Biochemist: The target is a bacterial membrane iron-sulfur protein with an FtrD-like domain. Its sequence, possibly just one domain, is: MLFLILIPLSAISAQKKESKETVGKSDVISYPVSDFKDGKAKFYAYESNGVKIKYFILKSSDGVIRAAFDACDVCFKHKQGYYQEGDQMVCRRCGQKFPSSKVNEVKGGCNPAPLNRKIEGNKVIINKSDILEGEFYFSQ

The starting binder is a nanobody: QVQLVESGGALVQPGGSLRLSCAASGFTVGSYNMRWYRQAPGKEREWVAGMKKNSNLTSYEDSVKGRFTISRDDARNTVYLQMNSLKPEDTAVYYCNVVIGRDYWGQGTQVTVSS

Predicted starting complex, target first:
């Protein structure tokens, strides 16, 4: 009867640890805040269901970390996205320029579509469910 | 709790039309991106059409553009897929989809286009 005590305690502890760590890591993507200190936009892709969802992260001139999809409501069907010119994001299709400080602040038209993010310590955290909402822009 | 229930699948002749319905409960369809997918036998599930939340913006897979129309009825909390000029290659189980933290799928509705 004493041989059963060792198995339950070890199994329960290991299961809780693995389950919590697996769920937590699978729900978010994180980036070091230091990756963005030069103010240059960094471009990323997330693949899901055969769709490549593109987004970018930057530290705008006001010191705020901002994120958006590499698409907008107007030009997304042309699949061209944005590039950075100084402190501005420029739509490759229509040529309109958007101050980096307005990313996440303005939505609609040819503004880059906002992507939710939060800062936790020295990390930028983005929920995978929020990235998946951008599938609309990249599904052909 | 989130639920999606598809209906309206049937056997039709090539060139025919069908309207699929996706009745939603547990959320408001206008507040989330809504999508249609399909899966033919032995194939991967593929995206067909989507409608952006809080707007009337739509997008379609290339092979269905001009033939299929996604729409939303907010009063009935229902999403539709109008399918015109149906072809044998449109034969599949059609699924409605929403992401609210995770993917939610309906049970699917069978569309068969047969000469």
């Amino acid at each position: 009867m004493l041989f059963l005590i060792l198995i339950p305690l070890s199994a329960i502890s290991a299961q809780k640890k693995e389950s919590k760590e697996t769920v937590g890591k699978s729900d978010v993507i994180s980036y070091p805040v230091s990756d963005f200190k030069d103010g240059k936009a960094k471009f990323y892709a997330y693949e899901s269901n055969g769709v490549k969802i593109k987004y970018f992260i930057l530290k705008s001139s006001d010191g705020v970390i901002r994120a958006a999809f590499d698409a907008c409501d107007v030009c997304f069907k042309h699949k061209q996205g944005y590039y950075q010119e100084g402190d501005q994001m420029v739509c490759r299709r229509c040529g309109q320029k958007f101050p980096s400080s307005k990313v996440n602040e303005v939505k609609g038209g040819c503004n880059p579509a906002p992507l939710n993010r939060k800062i936790e310590g020295n990390k930028v955290i983005i929920n995978k469910s929020d990235i998946l909402e951008g599938e609309f822009y990249f599904s052909q | 709790q989130v639920q999606l229930v598809e209906s309206g699948g049937a056997l039709v002749q090539p060139g025919g039309s069908l309207r699929l319905s996706c009745a939603a409960s547990g959320f408001t369809v206008g507040s989330y991106n809504m999508r249609w997918y399909r899966q033919a036998p032995g194939k991967e599930r593929e995206w067909v059409a989507g409608m952006k939340k809080n707007s009337n913006l739509t997008s379609y897979e290339d092979s269905v553009k001009g033939r299929f129309t996604i729409s939303r009825d907010d009063a009935r909390n229902t999403v539709y897929l109008q399918m015109n000029s149906l072809k044998p290659e449109d034969t599949a189980v059609y699924y409605c989809n929403v992401v609210i933290g995770r993917d939610y799928w309906g049970q699917g509705t069978q569309v068969t286009v047969s000469s």

Where do they meet?

Structural biologist: Every structure and outcome here is a computational prediction, with nothing measured. Numbering runs sequentially along each chain, without an antibody scheme.

The site centres on a helical stretch of the target carrying acidic Glu133 and Glu135 and aromatic Phe136 and Tyr137, with Asp73 and Phe76 nearby. The binder's CDR2 gathers around Phe136, both CDR1 and CDR2 reach the glutamates, and framework Tyr37 and Trp47 also take part.

Biochemist: What happens to binding if we go with Leu57Phe in CDR2?

Structural biologist: Leu57 rests against the target's Asp73 and Phe136. With phenylalanine, predicted binding gets much weaker, and no reliable pose emerges. The ring may not fit the space that leucine fills.

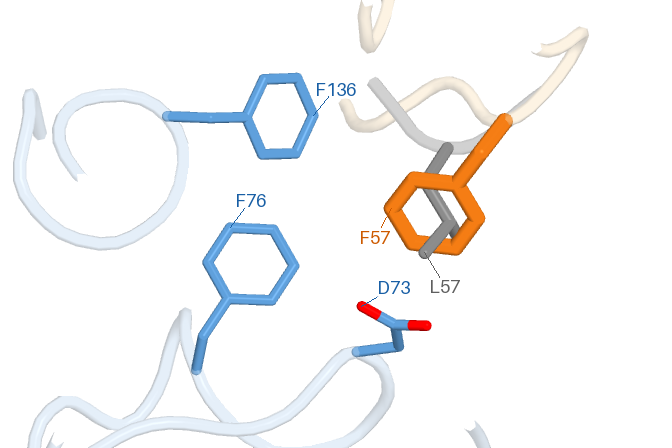
Leu57Phe beside target Asp73, Phe76 and Phe136, with the old side chain gray, the new one orange and target residues blue. The close-ups each come from a single predicted structure, whose polar contacts are dashed; the text counts only contacts that most of the models share.

Biochemist: Evaluate Ser59Tyr, also in CDR2: better binder, worse binder, or equivalent?

Structural biologist: Ser59 lies against the target's Phe76 and Phe136. The variant is modelled as a far worse binder, without a dependable placement. Tyrosine is probably too bulky beside those rings.

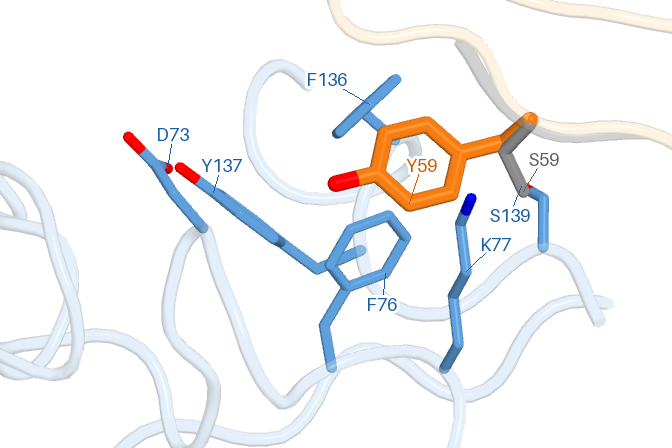
Ser59Tyr laid onto the parent's pose, near target Phe76, Phe136 and Ser139.

Biochemist: Should Lys53Ser be considered a gain-of-binding variant?

Structural biologist: This CDR2 lysine forms a salt bridge with the target's Glu133. The prediction says no, it loses a great deal of binding. The complex becomes uncertain, plausibly because serine has neither the charge nor the reach to pair with the glutamate.

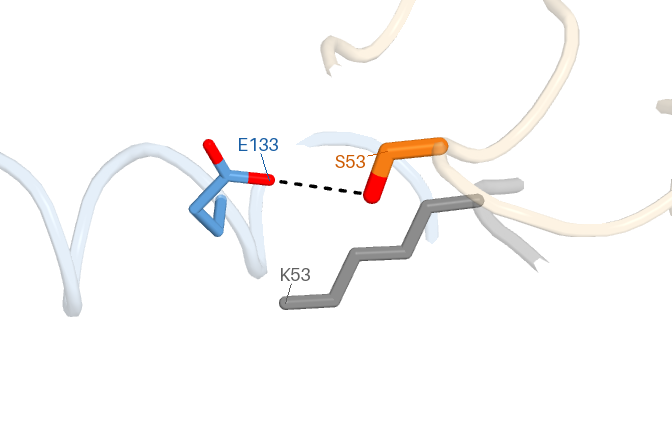
Lys53Ser beside target Glu133.

Biochemist: Is the Asn33Tyr variant a stronger binder than the parent?

Structural biologist: Asn33, in CDR1, hydrogen-bonds to the backbone of the target's Glu133. The variant is predicted to be weaker. There is no trustworthy pose to inspect, but a large ring could crowd the helix.

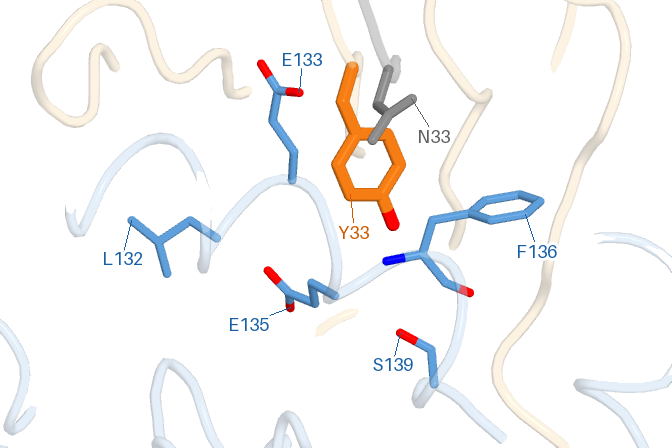
Asn33Tyr near target Leu132, Glu133, Glu135 and Phe136.

Biochemist: Quick sanity check on Leu57Ala, which trims the leucine touching the target's Asp73 and Phe136: gain, loss, or wash?

Structural biologist: A large predicted loss, with no convincing complex. Since phenylalanine also fares badly, this spot seems to need leucine's size and shape.

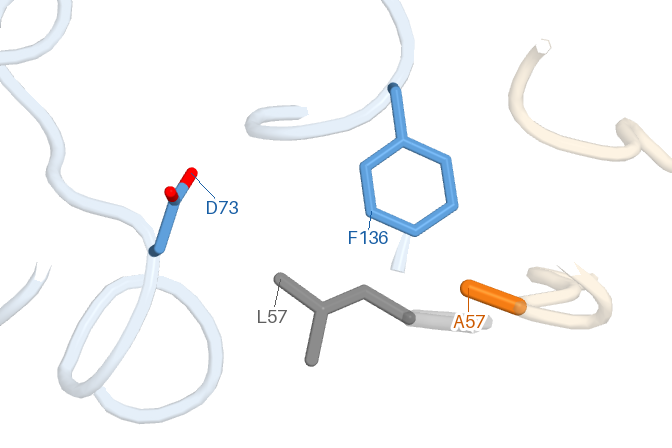
Leu57Ala beside target Asp73 and Phe136.

Biochemist: What happens to binding with Asn33Gly, removing the side chain that bonds to the target's Glu133 backbone?

Structural biologist: Nothing really; predicted binding is roughly unchanged, so the parent stays. Glycine makes no lasting contact, while the binder's Lys53 now also leans on Glu133. Apparently the hydrogen bond is dispensable, and tyrosine's problem is bulk.

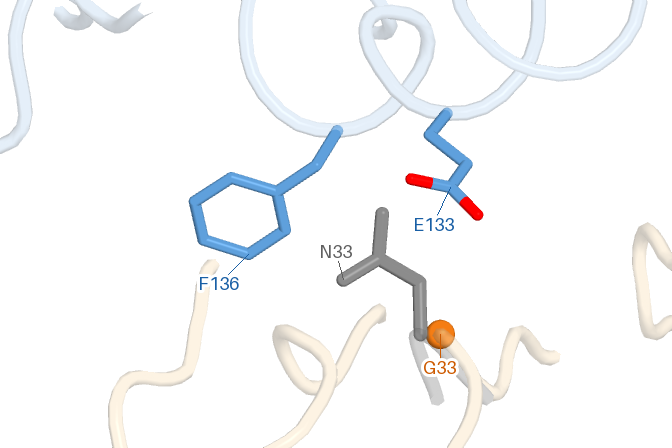
Asn33Gly near target Glu133 and Phe136.

Biochemist: How does Lys52Ala in CDR2 rate: better, worse, or equivalent?

Structural biologist: Lys52 lies along the target's Phe136 and Tyr137. Alanine gives a far worse predicted binder that cannot be placed reliably. Lysine's long hydrocarbon stem probably covers aromatic surface beyond a methyl group's reach, and its charge may suit this acidic site too.

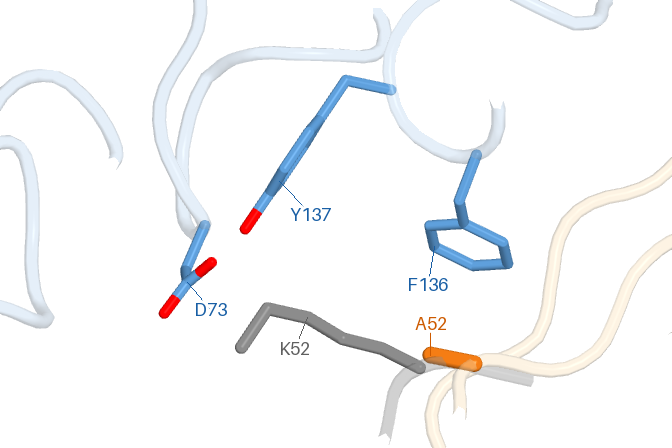
Lys52Ala near target Asp73, Phe136 and Tyr137.

Biochemist: Does Arg35Glu count as a gain of binding?

Structural biologist: Arg35, in CDR1, presses against the target's Glu135 and forms a salt bridge with it. Reversing the charge is expected to lose binding heavily. No clear pose remains, likely because one carboxylate would repel the other.

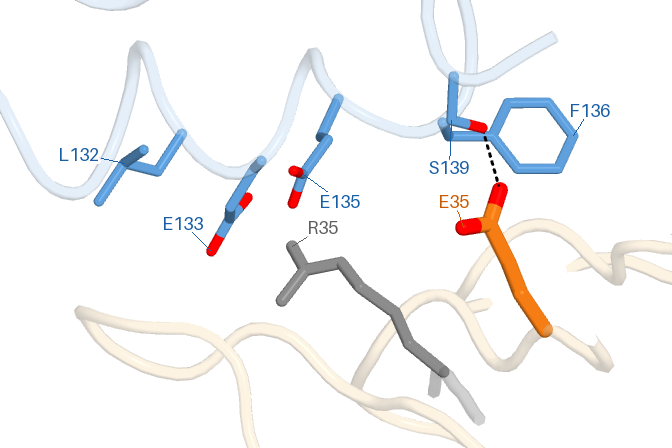
Arg35Glu near target Leu132, Glu133, Glu135 and Phe136.

Biochemist: Ser59Asn changes the serine against the target's Phe76 and Phe136. Is it stronger than the parent?

Structural biologist: Yes, it is predicted to be stronger, and it becomes the parent. Asn59 keeps both aromatic contacts and hydrogen-bonds to the target's backbone at Phe136 and Ser139. The binder's Val99 also meets the target's Ser129. A compact amide seems to reach the backbone without tyrosine's crowding.

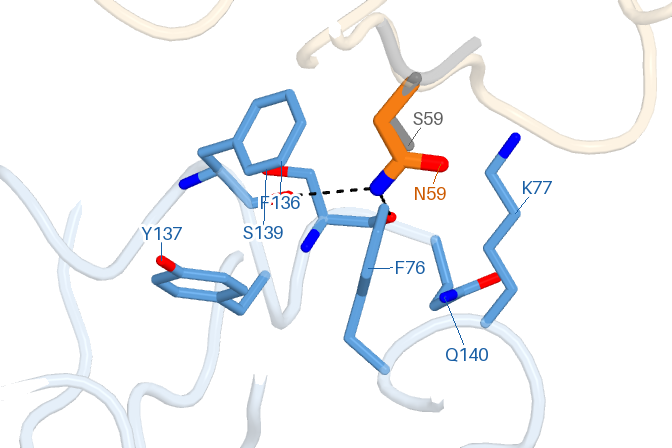
Ser59Asn near target Phe76, Phe136 and Ser139.

Biochemist: Ser31Thr in CDR1: gain, loss, or wash?

Structural biologist: Ser31 has no consistent contact with the target. The computed result is a wash, and the mutation is not kept. Threonine stays out of contact too, which may be why. The binder's Lys52 loses the target's Tyr137, and Asn59 its bond to the target's Ser139 backbone, at no evident cost.

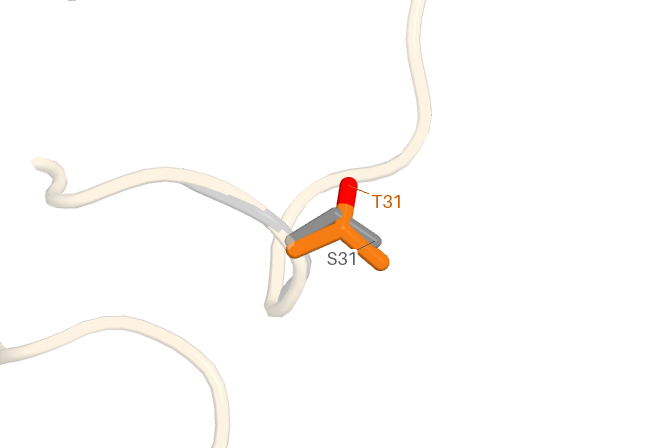
Ser31Thr, with no target residue near enough to draw.

Biochemist: Asn59 touches the target's two phenylalanines and bonds to its backbone. What happens with Asn59Met?

Structural biologist: Modelled binding gets much weaker, and the pose is unresolved. Methionine is longer and lacks the amide's hydrogen bonding. Taken with tyrosine, this suggests the position needs something small and polar despite its aromatic neighbours.

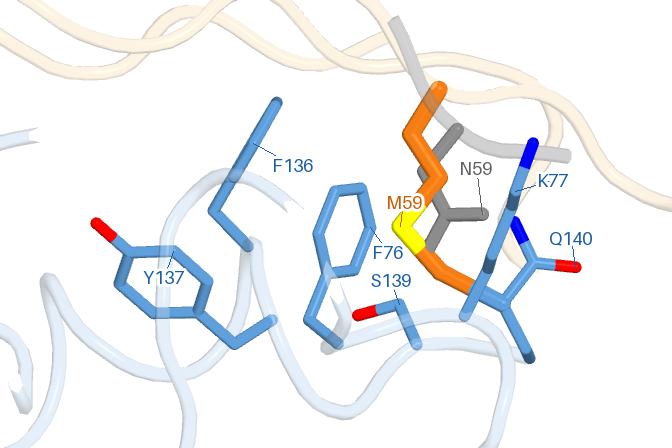
Asn59Met near target Phe76, Phe136 and Ser139.

Biochemist: Evaluate Lys53Ser on the Asn59 parent, where the lysine still pairs with the target's Glu133: better, worse, or equivalent?

Structural biologist: A worse binder, by prediction. Ser53 has no stable partner. The binder's Asn33 gains a hydrogen bond to Glu133, but Arg35 loses its packing against the target's Glu135, and Asn59 its bond to the target's Ser139 backbone. The salt bridge appears valuable in both backgrounds.

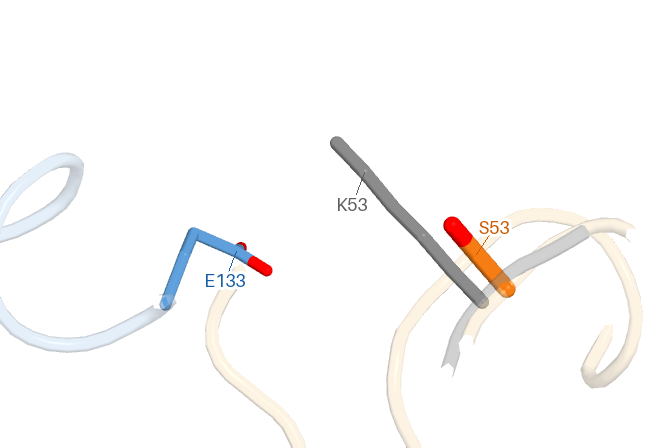
Lys53Ser shown with target Glu133.

Biochemist: Should Thr58Trp in CDR2 be considered a gain?

Structural biologist: Thr58 only grazes the target's Phe76, Lys77 and Phe136. The variant is predicted to lose binding, so it is dropped. Tryptophan brushes the same residues just as lightly, leaving the loss unexplained by contacts.

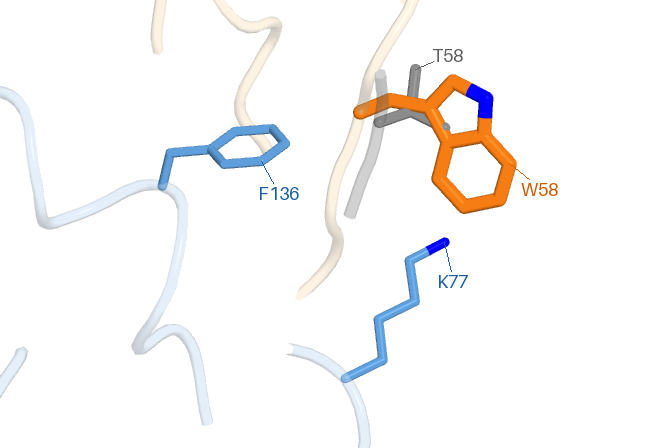
Thr58Trp near target Lys77 and Phe136.

Biochemist: Is Asp103Arg, in CDR3, a stronger binder than the parent?

Structural biologist: Asp103 makes only glancing contact with the target's Asn49 and Leu132. The variant is predicted to be far stronger and becomes the parent, keeping Asn59. Arg103 forms salt bridges with the target's Glu21 and Glu135, hydrogen-bonds to its Ser48, and lies against its Glu21 and Leu132.

Elsewhere, the binder's Trp47 gains a backbone-to-backbone hydrogen bond with the target's Asn49 and contact with its Val51. Arg35 trades packing against the target's Glu135 for an added salt bridge to Glu133, and Asn59 loses its bond to the target's Ser139 backbone. The likely explanation is that a long, positive side chain engages an acidic patch that aspartate would repel.

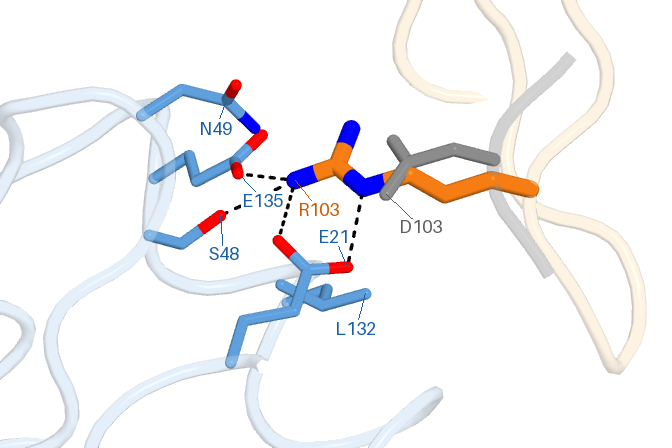
Asp103Arg among target Glu21, Ser48, Asn49, Leu132 and Glu135.

Biochemist: Quick check on Arg35Ile: gain, loss, or wash?

Structural biologist: In this parent, Arg35 pairs with the target's Glu133 and Glu135 and hydrogen-bonds to its Leu132 backbone. The mutation is a predicted gain and is kept. Ile35 itself scarcely reaches the target's Glu135 and Phe136. However, the binder's Trp47 swaps its backbone bond with the target's Asn49 for a hydrogen bond to the Glu135 backbone, and settles against Phe136. The binder's Trp105 now meets Asn49, and its Lys65 no longer sits close to the target's like-charged Lys79. Arg103 loses packing against the target's Glu21 but keeps the salt bridge.

Perhaps, with Arg103 already pairing with Glu135, a smaller neutral residue lets the framework seat better, whereas glutamate would bring repulsion. Isoleucine is untested without Arg103.

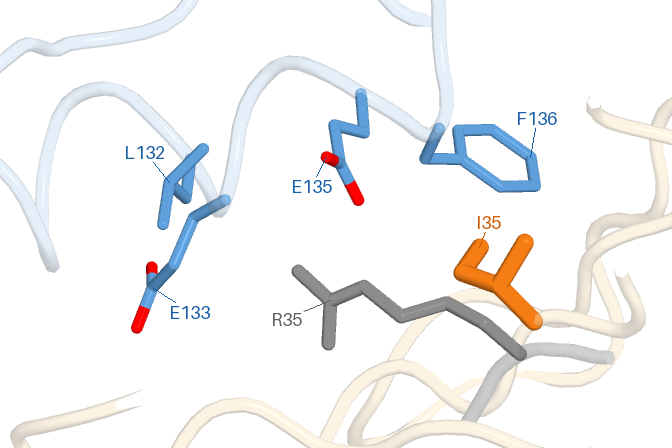
Arg35Ile near target Leu132, Glu133, Glu135 and Phe136.

Biochemist: Which design comes out best overall?

Structural biologist: The one carrying Ser59Asn, Asp103Arg and Arg35Ile. Its interface is confidently modelled, and it is predicted to bind far better than the start: QVQLVESGGALVQPGGSLRLSCAASGFTVGSYNMIWYRQAPGKEREWVAGMKKNSNLTNYEDSVKGRFTISRDDARNTVYLQMNSLKPEDTAVYYCNVVIGRRYWGQGTQVTVSS

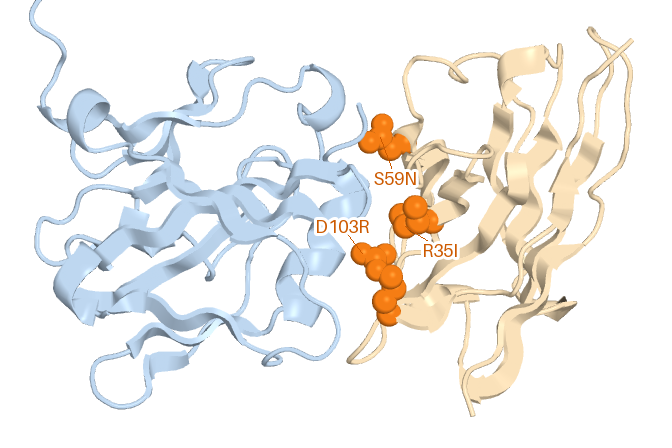
The whole final complex, with the target pale blue, the binder pale orange and side chains that differ from the start as orange spheres.

Biochemist: So what does this target want from a binder?

Structural biologist: The predictions favor long, positive side chains facing its acids: the binder's Arg103 at Glu21 and Glu135, Lys53 at Glu133, and Lys52, which in the final model pairs with Asp73. They also favor a close fit around the target's Phe136, supplied by the binder's Lys52 stem, a medium-sized aliphatic Leu57, framework Trp47, and a small polar Asn59 that reaches the target's backbone.

With Arg103 present, neutral isoleucine is preferred to arginine at binder position 35, so not every salt bridge is worth preserving. Threonine at 31 and glycine at 33 are tolerated without benefit. The predictions argue against acidic residues at 35 or 103, shortening 52, 53 or 57, methionine at 59, and bulky aromatics at 33, 57, 58 or 59.